The starting design was an antibody Fv set against a mostly helical surface of the exodeoxyribonuclease 7 small subunit from Planococcaceae.

Target sequence: MANEKQTFQTSINELEEIVQVLETGEVPLEDAIEMYKKGMKLSKFCHDQLTKAEEQLVSIMDDSGKEKPFEPTGEEGNKQ

Starting design: VH: QITLKESGPTLVKPTQTLTLTCTFSGFSNAEGGNHVSWIRQPPGKALEWLASILPLNIKKYNPSLKSRLTVTKDTSKNQVVLTMTNMDPVDTATYYCARTEHQAFAYWGQGTLVTVSS VL: DIQMTQSPSSLSTSVGDRVTITCRASQDVLDAVAWYQQKPGKAPKLLIYDATSLHSGVASRFSGSGSGTDFTFTISSLQPEDVATYFCQQSWYYPLTFGQGTKLEIK

A model of the two together, with the target as the first chain:
């Protein structure tokens, strides 16, 4: 059981909590800014972890079949 | 402005349950908000984070103590309550409540010393 | 759990001297480090948050630097009222954890 897997899960859970808080619209401005700041950092952390996992998967597939490197669509570019 | 104050018993016997109340003012909207934490400090030792209550009543506990801790809030009274079961002399410490801003404990209560002894 | 290791554990120096205290995190905690001052019998006081940001009302002689695992707290010119214990704290991972503290005294 790797610390990195457990850290990713807890980060996703925490990010989901932050999103739920911000969606209520009833959070005082100071708390909302604080939650937003941490949410942005968590979102980047989770994205980087997914990118790392995708690179590891592509490396395994290259060993077995010479497949092209995977290029994920950028989630940052899709957010409005 | 922002103030916090801890209240509760100062002497507790082993095995008893400790209940501490943090009464606060100066933050807006206690219903949807709050980021209040409990921290303790044994005499002459390092600070130890115990629990936090976050907006929407989200709760975080120190895993080493989680089975003994409960944090709740009473929004009608601007209070956060910590309950800690099965007290032991090693739990003798000053207990603080604090308000989080900037991901740090920006405002602290004065603290209350809780002594656990027979 | 993230261990925060401070150095030195105690320090004795003169008024006007530059003071440097370091804190090392056992894992990358980004910039999520705070520094506190605690005087005997008193609650801690926040000095620095986000590794480098000075909290409101804190004297400009206090500063912080670092990111990742290595963090530094500096008092540019020690004043008599700065006699206290100083400690770092990380807030990136739960459980939130504190350094063991550095006791600062004046010769």
């Amino acid at each position: 059981m790797a610390n990195e897997k457990q850290t990713f899960q807890t980060s996703i859970n925490e990010l989901e909590e932050i999103v739920q808080v911000l969606e209520t619209g009833e959070v005082p401005l100071e708390d909302a800014i604080e939650m937003y700041k941490k949410g942005m950092k968590l979102s980047k952390f989770c994205h980087d972890q997914l990118t790392k996992a995708e690179e590891q998967l592509v490396s395994i597939m290259d060993d077995s079949g010479k497949e092209k490197p995977f290029e994920p669509t950028g989630e940052e570019g899709n957010k409005q | 402005q922002i103030t916090l104050k801890e209240s509760g018993p100062t002497l507790v016997k082993p095995t008893q349950t400790l209940t501490l109340t943090c009464t606060f003012s100066g933050f807006s909207n206690a219903e949807g908000g709050n980021h209040v934490s409990w921290i303790r400090q044994p005499p002459g030792k390092a600070l130890e984070w115990l629990a936090s209550i976050l907006p929407l009543n989200i709760k975080k506990y120190n895993p080493s103590l989680k089975s003994r801790l409960t944090v709740t809030k009473d929004t009608s009274k601007n209070q956060v309550v910590l309950t800690m079961t099965n007290m032991d002399p090693v739990d003798t410490a000053t207990y603080y409540c604090a308000r989080t801003e900037h991901q740090a404990f920006a405002y602290w209560g004065q603290g209350t010393l809780v002594t656990v002894s027979s | 759990d993230i261990q925060m290791t401070q150095s030195p554990s105690s320090l004795s120096t003169s008024v006007g001297d530059r003071v440097t205290i370091t804190c090392r995190a056992s894992q990358d905690v980004l910039d999520a480090v705070a520094w506190y001052q605690q005087k005997p019998g008193k609650a801690p006081k926040l000095l620095i948050y986000d590794a480098t940001s000075l909290h409101s009302g804190v004297a400009s002689r206090f500063s912080g630097s670092g990111s990742g695992t290595d963090f530094t707290f500096t008092i540019s010119s020690l004043q008599p009222e700065d006699v206290a214990t100083y400690f770092c704290q990380q807030s990136w991972y739960y459980p939130l954890t504190f350094g063991q503290g550095t006791k600062l005294e004046i010769k």

All structures and binding effects here were computed, not measured. Numbering runs sequentially along each chain and follows no antibody scheme.

Heavy-chain N34 and R99 held target D31 through a backbone hydrogen bond and a salt bridge, respectively. In heavy-chain CDR-H2, P55 rested on target M35, L56 on target V21 and T24, and I58 on target E17, which also paired with heavy-chain K60. Heavy-chain H102 and Q103 met target E34 and K38. Light-chain D31 and D50 formed salt bridges with target K41 and K37. Light-chain W92 lay across target K38, K41, L42 and F45, and light-chain Y93 against target T7.

Each step modified the template, meaning the best design up to that point.

## Step 1: heavy-chain 28 and 33

When heavy-chain S28→N and G33→R were applied, predicted binding went down. In CDR-H1, S28 had made no lasting contact, while G33 had grazed target P28 and D31. The variant could not be placed reliably. Arginine may have disturbed the loop's approach, but neither change was isolated, and both were dropped.

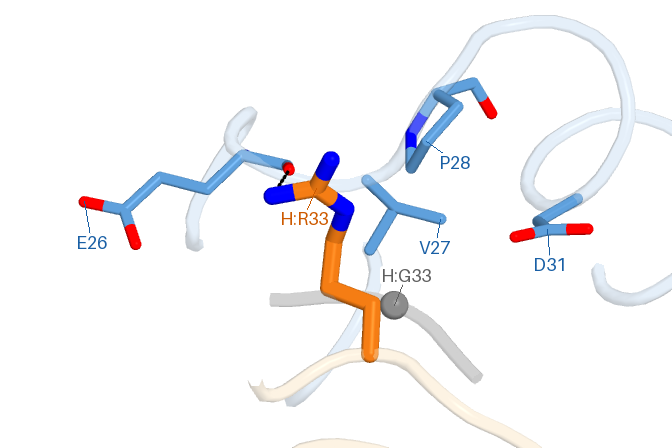
Heavy-chain G33→R, with the old residue in gray, the new in orange, and target E26, V27, P28 and D31 in blue. Here and below, any dashes link polar atoms that lie close in one sampled model; some don't hold up in repeat predictions, and the text doesn't count them.

## Step 2: heavy-chain 56, light-chain 93

Binding was evaluated for heavy-chain L56→G with light-chain Y93→F, and the pair was predicted to help. Glycine gave up leucine's packing on target V21 and T24, only brushing V21, while phenylalanine stayed on target T7. Heavy-chain I58 now reached target V21, and light-chain L30 reached target F45. This new hydrophobic packing may have outweighed the loss. The pair entered the template.

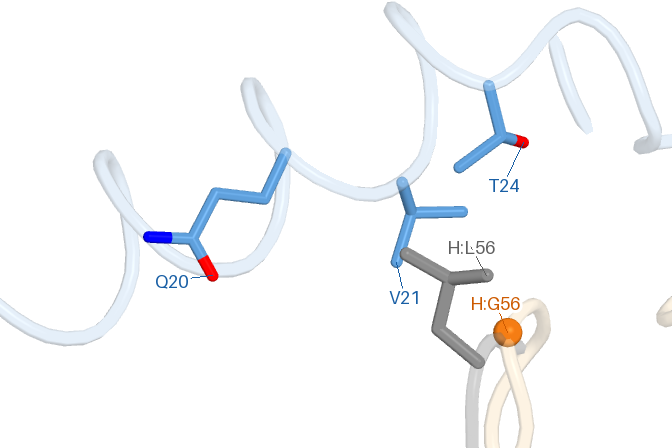
Heavy-chain L56→G beside target Q20, V21 and T24.

## Step 3: heavy-chain 34

Heavy-chain N34→S left computed binding about level with the template. Serine kept the backbone hydrogen bond to target D31, which plausibly depended little on the side chain. N34 stayed.

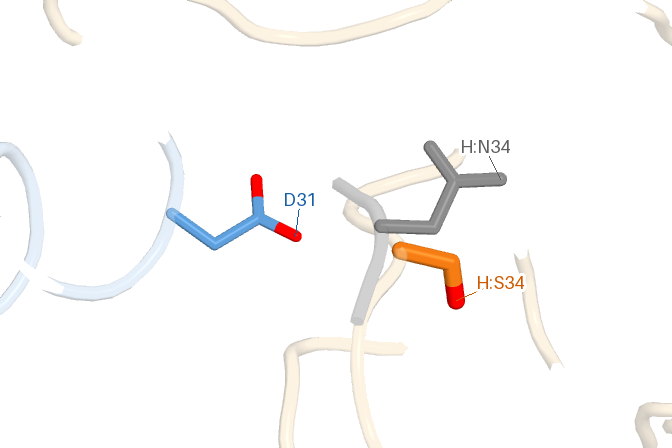
Heavy-chain N34→S beside target D31.

## Step 4: light-chain 92 and 93

Light-chain W92→R with F93→N amounted to a downgrade in predicted binding. The aromatic pair had covered target T7, K38, K41, L42 and F45. Neither replacement held a consistent contact, and the Fv sat differently. Polar side chains probably suited this partly hydrophobic patch poorly, especially an arginine near lysines. The template stood.

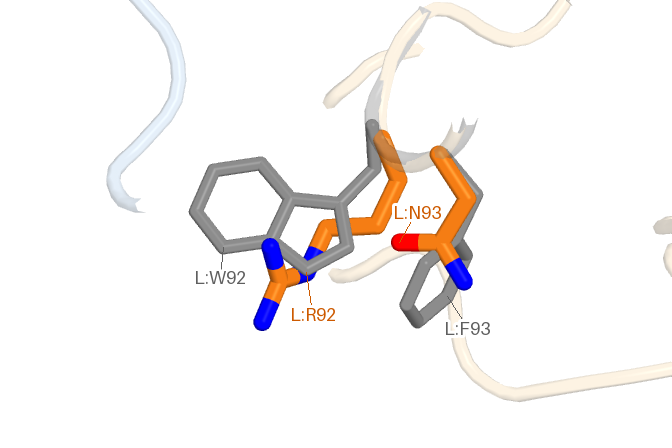
Light-chain W92→R and F93→N, with the old binder laid onto the new pose.

## Step 5: heavy-chain 29

The heavy-chain N29→L variant was predicted to bind better. Asparagine had made no stable contact, and leucine only skimmed target P28, so the benefit was probably indirect, perhaps through the seating of CDR-H1. Heavy-chain G33 and N34 gained hydrogen bonds to target D31, and heavy-chain H35 bonded to target E34. Meanwhile, heavy-chain R99, H102 and Q103 lost contacts with target D31, E34 and K38, respectively. The leucine was carried forward.

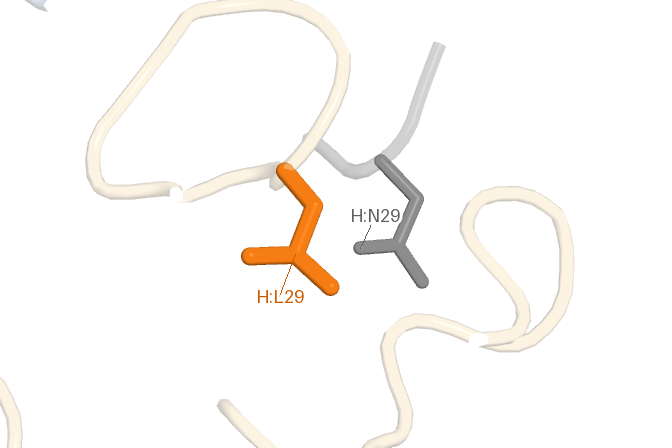
Heavy-chain N29→L in close-up.

## Step 6: heavy-chain 32

Heavy-chain G32→I was unfavorable for modelled binding. Glycine had lightly touched target P28, E30 and D31, whereas isoleucine leaned on target E26 and V27. Light-chain D31 gained a salt bridge to target K41, but heavy-chain G33 and N34 lost their backbone bonds to target D31, and heavy-chain H35 its bond to target E34. The branched side chain seemed to displace the loop, and it was not kept.

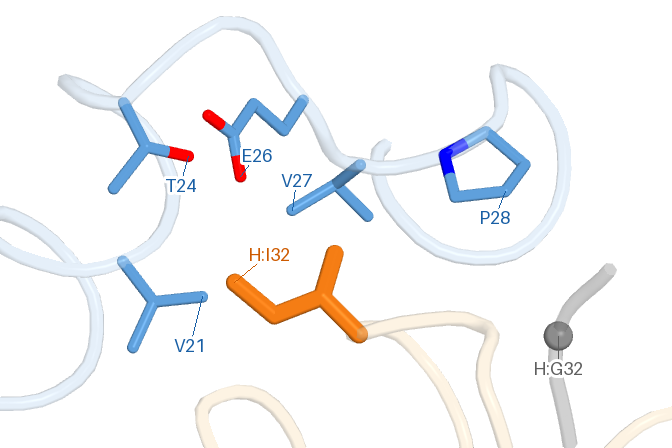
Heavy-chain G32→I near target E26, V27 and P28, with the old binder laid onto the new pose.

## Step 7: heavy-chain 32 and 55

With heavy-chain G32→Y and P55→I applied, predicted binding fell sharply. Tyrosine merely grazed target D31. Isoleucine kept proline's contacts with target D31 and M35 but exchanged target E34 for V27. The Fv shifted, and heavy-chain N34 and H35 lost their hydrogen bonds, which new polar contacts with target K38 and K41 apparently could not offset. Neither change was retained.

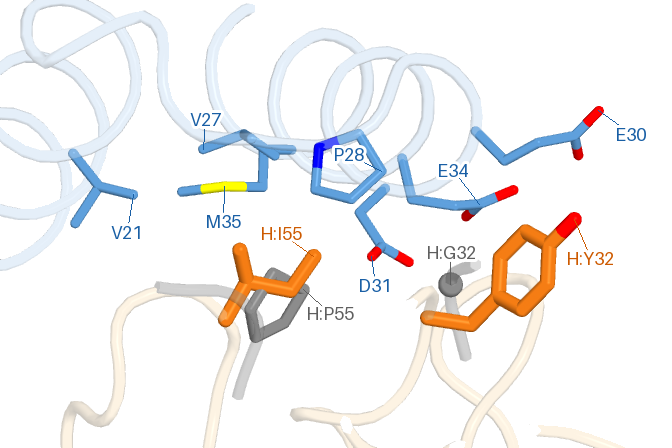
Heavy-chain P55→I and G32→Y around target V27, D31, E34 and M35.

## Step 8: heavy-chain 32 and 56

Heavy-chain G32→R and G56→Y were evaluated together and badly hurt computed binding. The glycines had made glancing contacts, the first with target P28, E30 and D31 and the second with target V21 and V27. No dependable pose emerged, so crowding by the larger residues was only a plausible explanation. The template was unchanged.

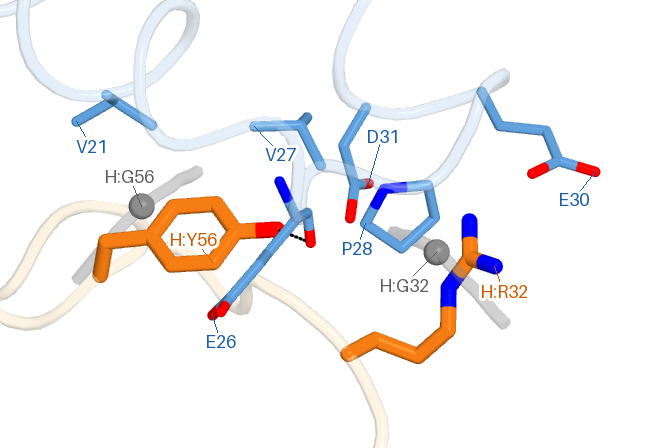
Heavy-chain G56→Y and G32→R near target V21, V27, P28, E30 and D31.

## Step 9: heavy-chain 32, light-chain 50

Heavy-chain G32→K with light-chain D50→Q put predicted binding far below the template. Lysine might have seemed a match for target E30 and D31, which glycine had brushed, but the variant's placement was uncertain. Glutamine also removed a negative charge that had lain just within reach of target K41. Either change could have contributed, and both were discarded.

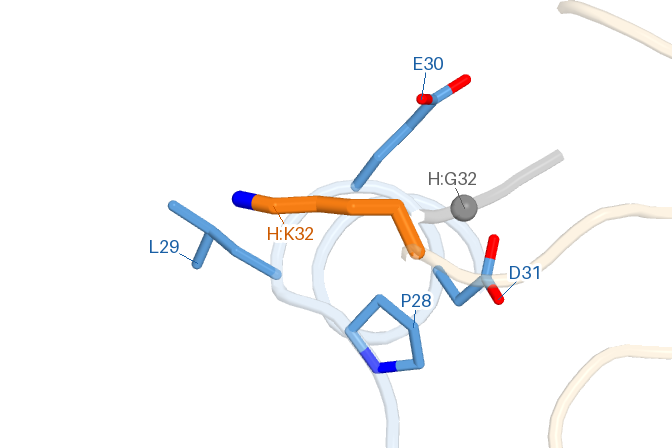
Heavy-chain G32→K near target P28, L29, E30 and D31, with the variant laid onto the earlier pose.

## Step 10: heavy-chain 55 and 56

Heavy-chain P55→A with G56→Y was a large downgrade in expected binding. Proline had rested against target D31, E34 and M35, and glycine had skirted target V21 and V27. The new contacts could not be established. Alanine may have loosened CDR-H2, or the tyrosine ring may have fitted poorly. The template stood.

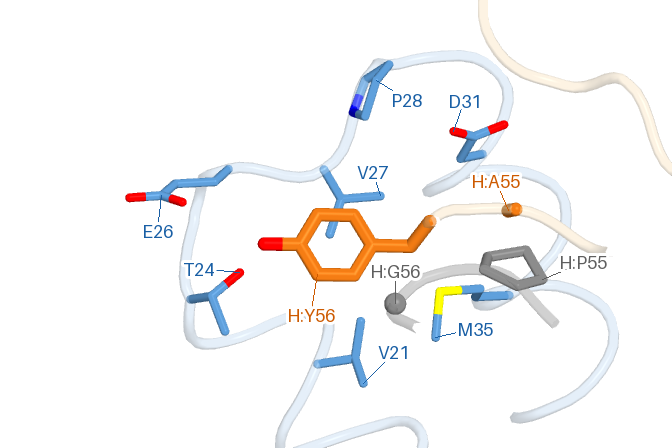
Heavy-chain G56→Y and P55→A near target V21, T24, V27, D31 and M35.

## Step 11: heavy-chain 32

For the heavy-chain G32→A variant, the modelled interface bound worse. Alanine turned glycine's faint touch on target E30 into packing, and light-chain D31 gained a salt bridge to target K41. However, heavy-chain H35 and P55 lost their hold on target E34. Even a methyl group appeared to disturb this loop, through either crowding or backbone restriction, so glycine stayed.

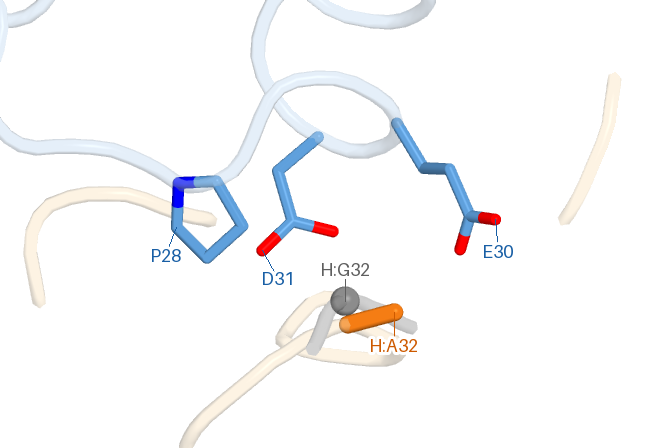
Heavy-chain G32→A beside target P28, E30 and D31.

## Step 12: heavy-chain 56, light-chain 92

Heavy-chain G56→R with light-chain W92→L was favorable for predicted binding. Arginine lay along target V21 and V27, which glycine had hardly reached, and hydrogen-bonded to target T24, as suits a long stem with a polar tip. Leucine kept tryptophan's packing on target K41, L42 and F45 and made a backbone hydrogen bond to target K38.

Heavy-chain H102 gained hydrogen bonds to target E34 and K37, and heavy-chain Q103 a backbone bond to target E34. In exchange, heavy-chain H35 and P55 lost contacts with target E34, and heavy-chain I58 left target V21. Neither change could be credited alone, and both entered the template.

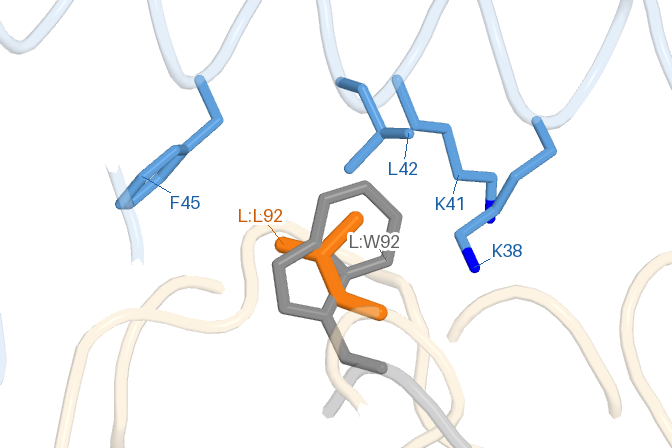
Light-chain W92→L against target K38, K41, L42 and F45.

## Step 13: heavy-chain 58

When heavy-chain I58→L was applied, predicted binding stayed roughly flat. Both isomers rested on target E17, suggesting that the branching mattered little. Heavy-chain N34 lost its packing on target D31 at no clear cost. Isoleucine was retained.

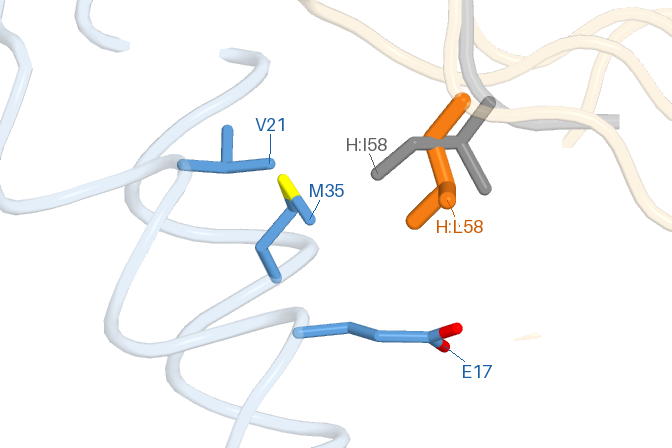
Heavy-chain I58→L near target E17, V21 and M35.

## Step 14: heavy-chain 33, light-chain 93

Binding was computed for heavy-chain G33→Y with light-chain F93→L, and the pair hurt it. Tyrosine preserved the backbone bond to target D31, and leucine still met target T7 and F45. The cost may have arisen elsewhere: heavy-chain N34 lost packing on target D31, while heavy-chain H102 and light-chain Q27 lost hydrogen bonds to target K37 and T7. Light-chain D28 also came near the like-charged target D48. Both changes were dropped.

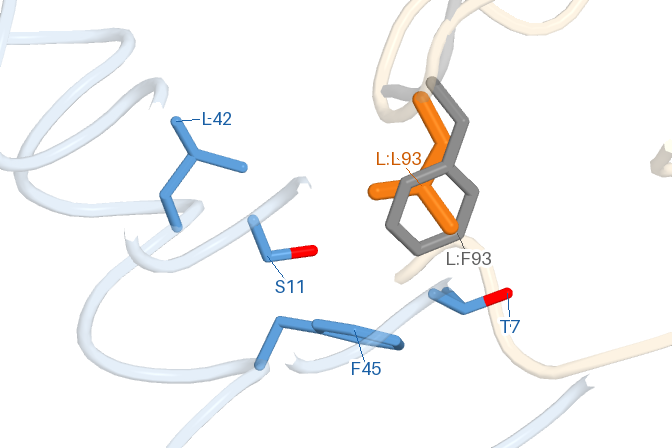
Light-chain F93→L among target T7, S11, L42 and F45.

## Step 15: heavy-chain 55 and 103

Heavy-chain P55→R with Q103→K sent modelled binding far below the template. Proline had sat on target D31 and M35, while glutamine had hydrogen-bonded to target E34 and lain against target K38. The variant had no trustworthy pose. Arginine may have crowded the proline site, or lysine may have been repelled by target K37 and K38. Neither was kept.

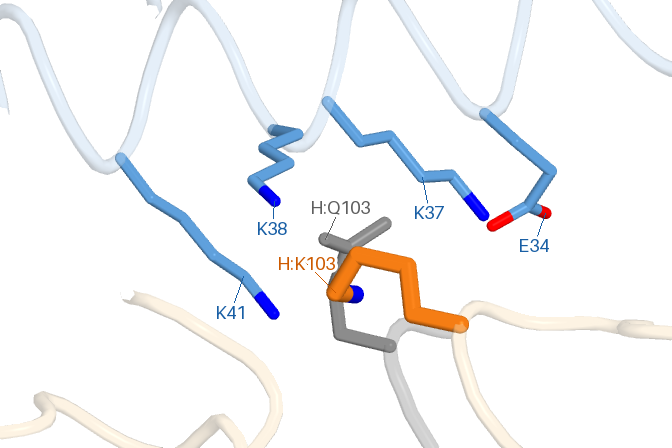
Heavy-chain Q103→K near target E34, K37, K38 and K41.

## Step 16: heavy-chain 30 and 56

Heavy-chain A30→S with R56→G was about neutral for predicted binding. Serine grazed target P28 as alanine had. Glycine surrendered arginine's packing and its bond to target T24, and CDR-H3 lost hydrogen bonds, but heavy-chain I58 returned to target V21, perhaps compensating. This hinted that light-chain W92→L had mattered more in step 12, although no variant isolated it. The template was unchanged.

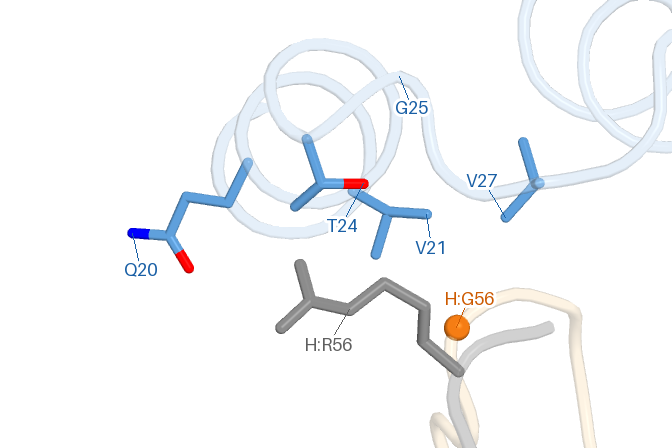
Heavy-chain R56→G near target V21, T24 and V27.

## The resulting design

The best design was the template from step 12, predicted to bind far better than the start and with a confidently modelled interface. It differed from the start by heavy-chain N29→L and L56→R and light-chain W92→L and Y93→F.

Final design: VH: QITLKESGPTLVKPTQTLTLTCTFSGFSLAEGGNHVSWIRQPPGKALEWLASILPRNIKKYNPSLKSRLTVTKDTSKNQVVLTMTNMDPVDTATYYCARTEHQAFAYWGQGTLVTVSS VL: DIQMTQSPSSLSTSVGDRVTITCRASQDVLDAVAWYQQKPGKAPKLLIYDATSLHSGVASRFSGSGSGTDFTFTISSLQPEDVATYFCQQSLFYPLTFGQGTKLEIK

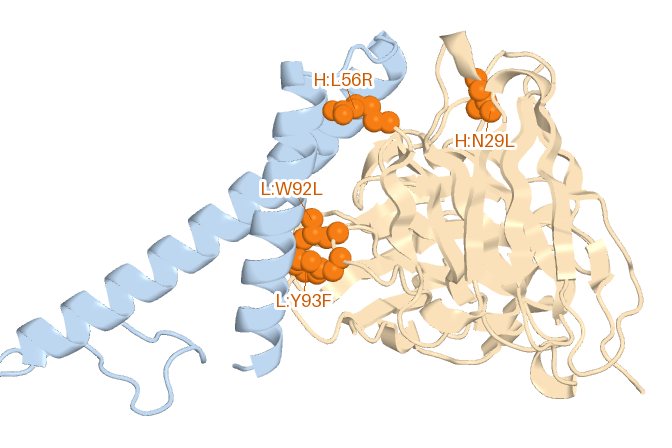
The whole final complex, with the target in pale blue, the binder in pale orange, and side chains that differ from the start as orange spheres.

## What the predictions favored

Around target D31, the predictions favored a close-fitting heavy-chain CDR-H1, with leucine at 29, glycine at 32, backbone hydrogen bonds from G33, and asparagine or serine at 34. In heavy-chain CDR-H2, they favored proline at 55 against target M35 and accepted either isoleucine or leucine at 58 against target E17. Heavy-chain 56 accommodated both glycine and a flexible arginine, so size alone did not decide that site.

Heavy-chain H102 and Q103 supplied hydrogen bonds around target E34 and K37. The patch around target T7, L42 and F45 favored hydrophobic partners, provided by light-chain L30, L92 and F93. Salt bridges joined heavy-chain K60 and R99 to target E17 and E30, and light-chain D31 and D50 to target K41, though none was tested alone. Heavy-chain E101 remained near target E30, a possible repulsion that went unexplored.

The predictions argued most clearly against any side chain at heavy-chain 32. On the weaker evidence of paired changes, they also disfavored bulk at heavy-chain 33, replacement of heavy-chain P55, tyrosine at heavy-chain 56, lysine at heavy-chain 103, and charged or polar residues at light-chain 92 and 93.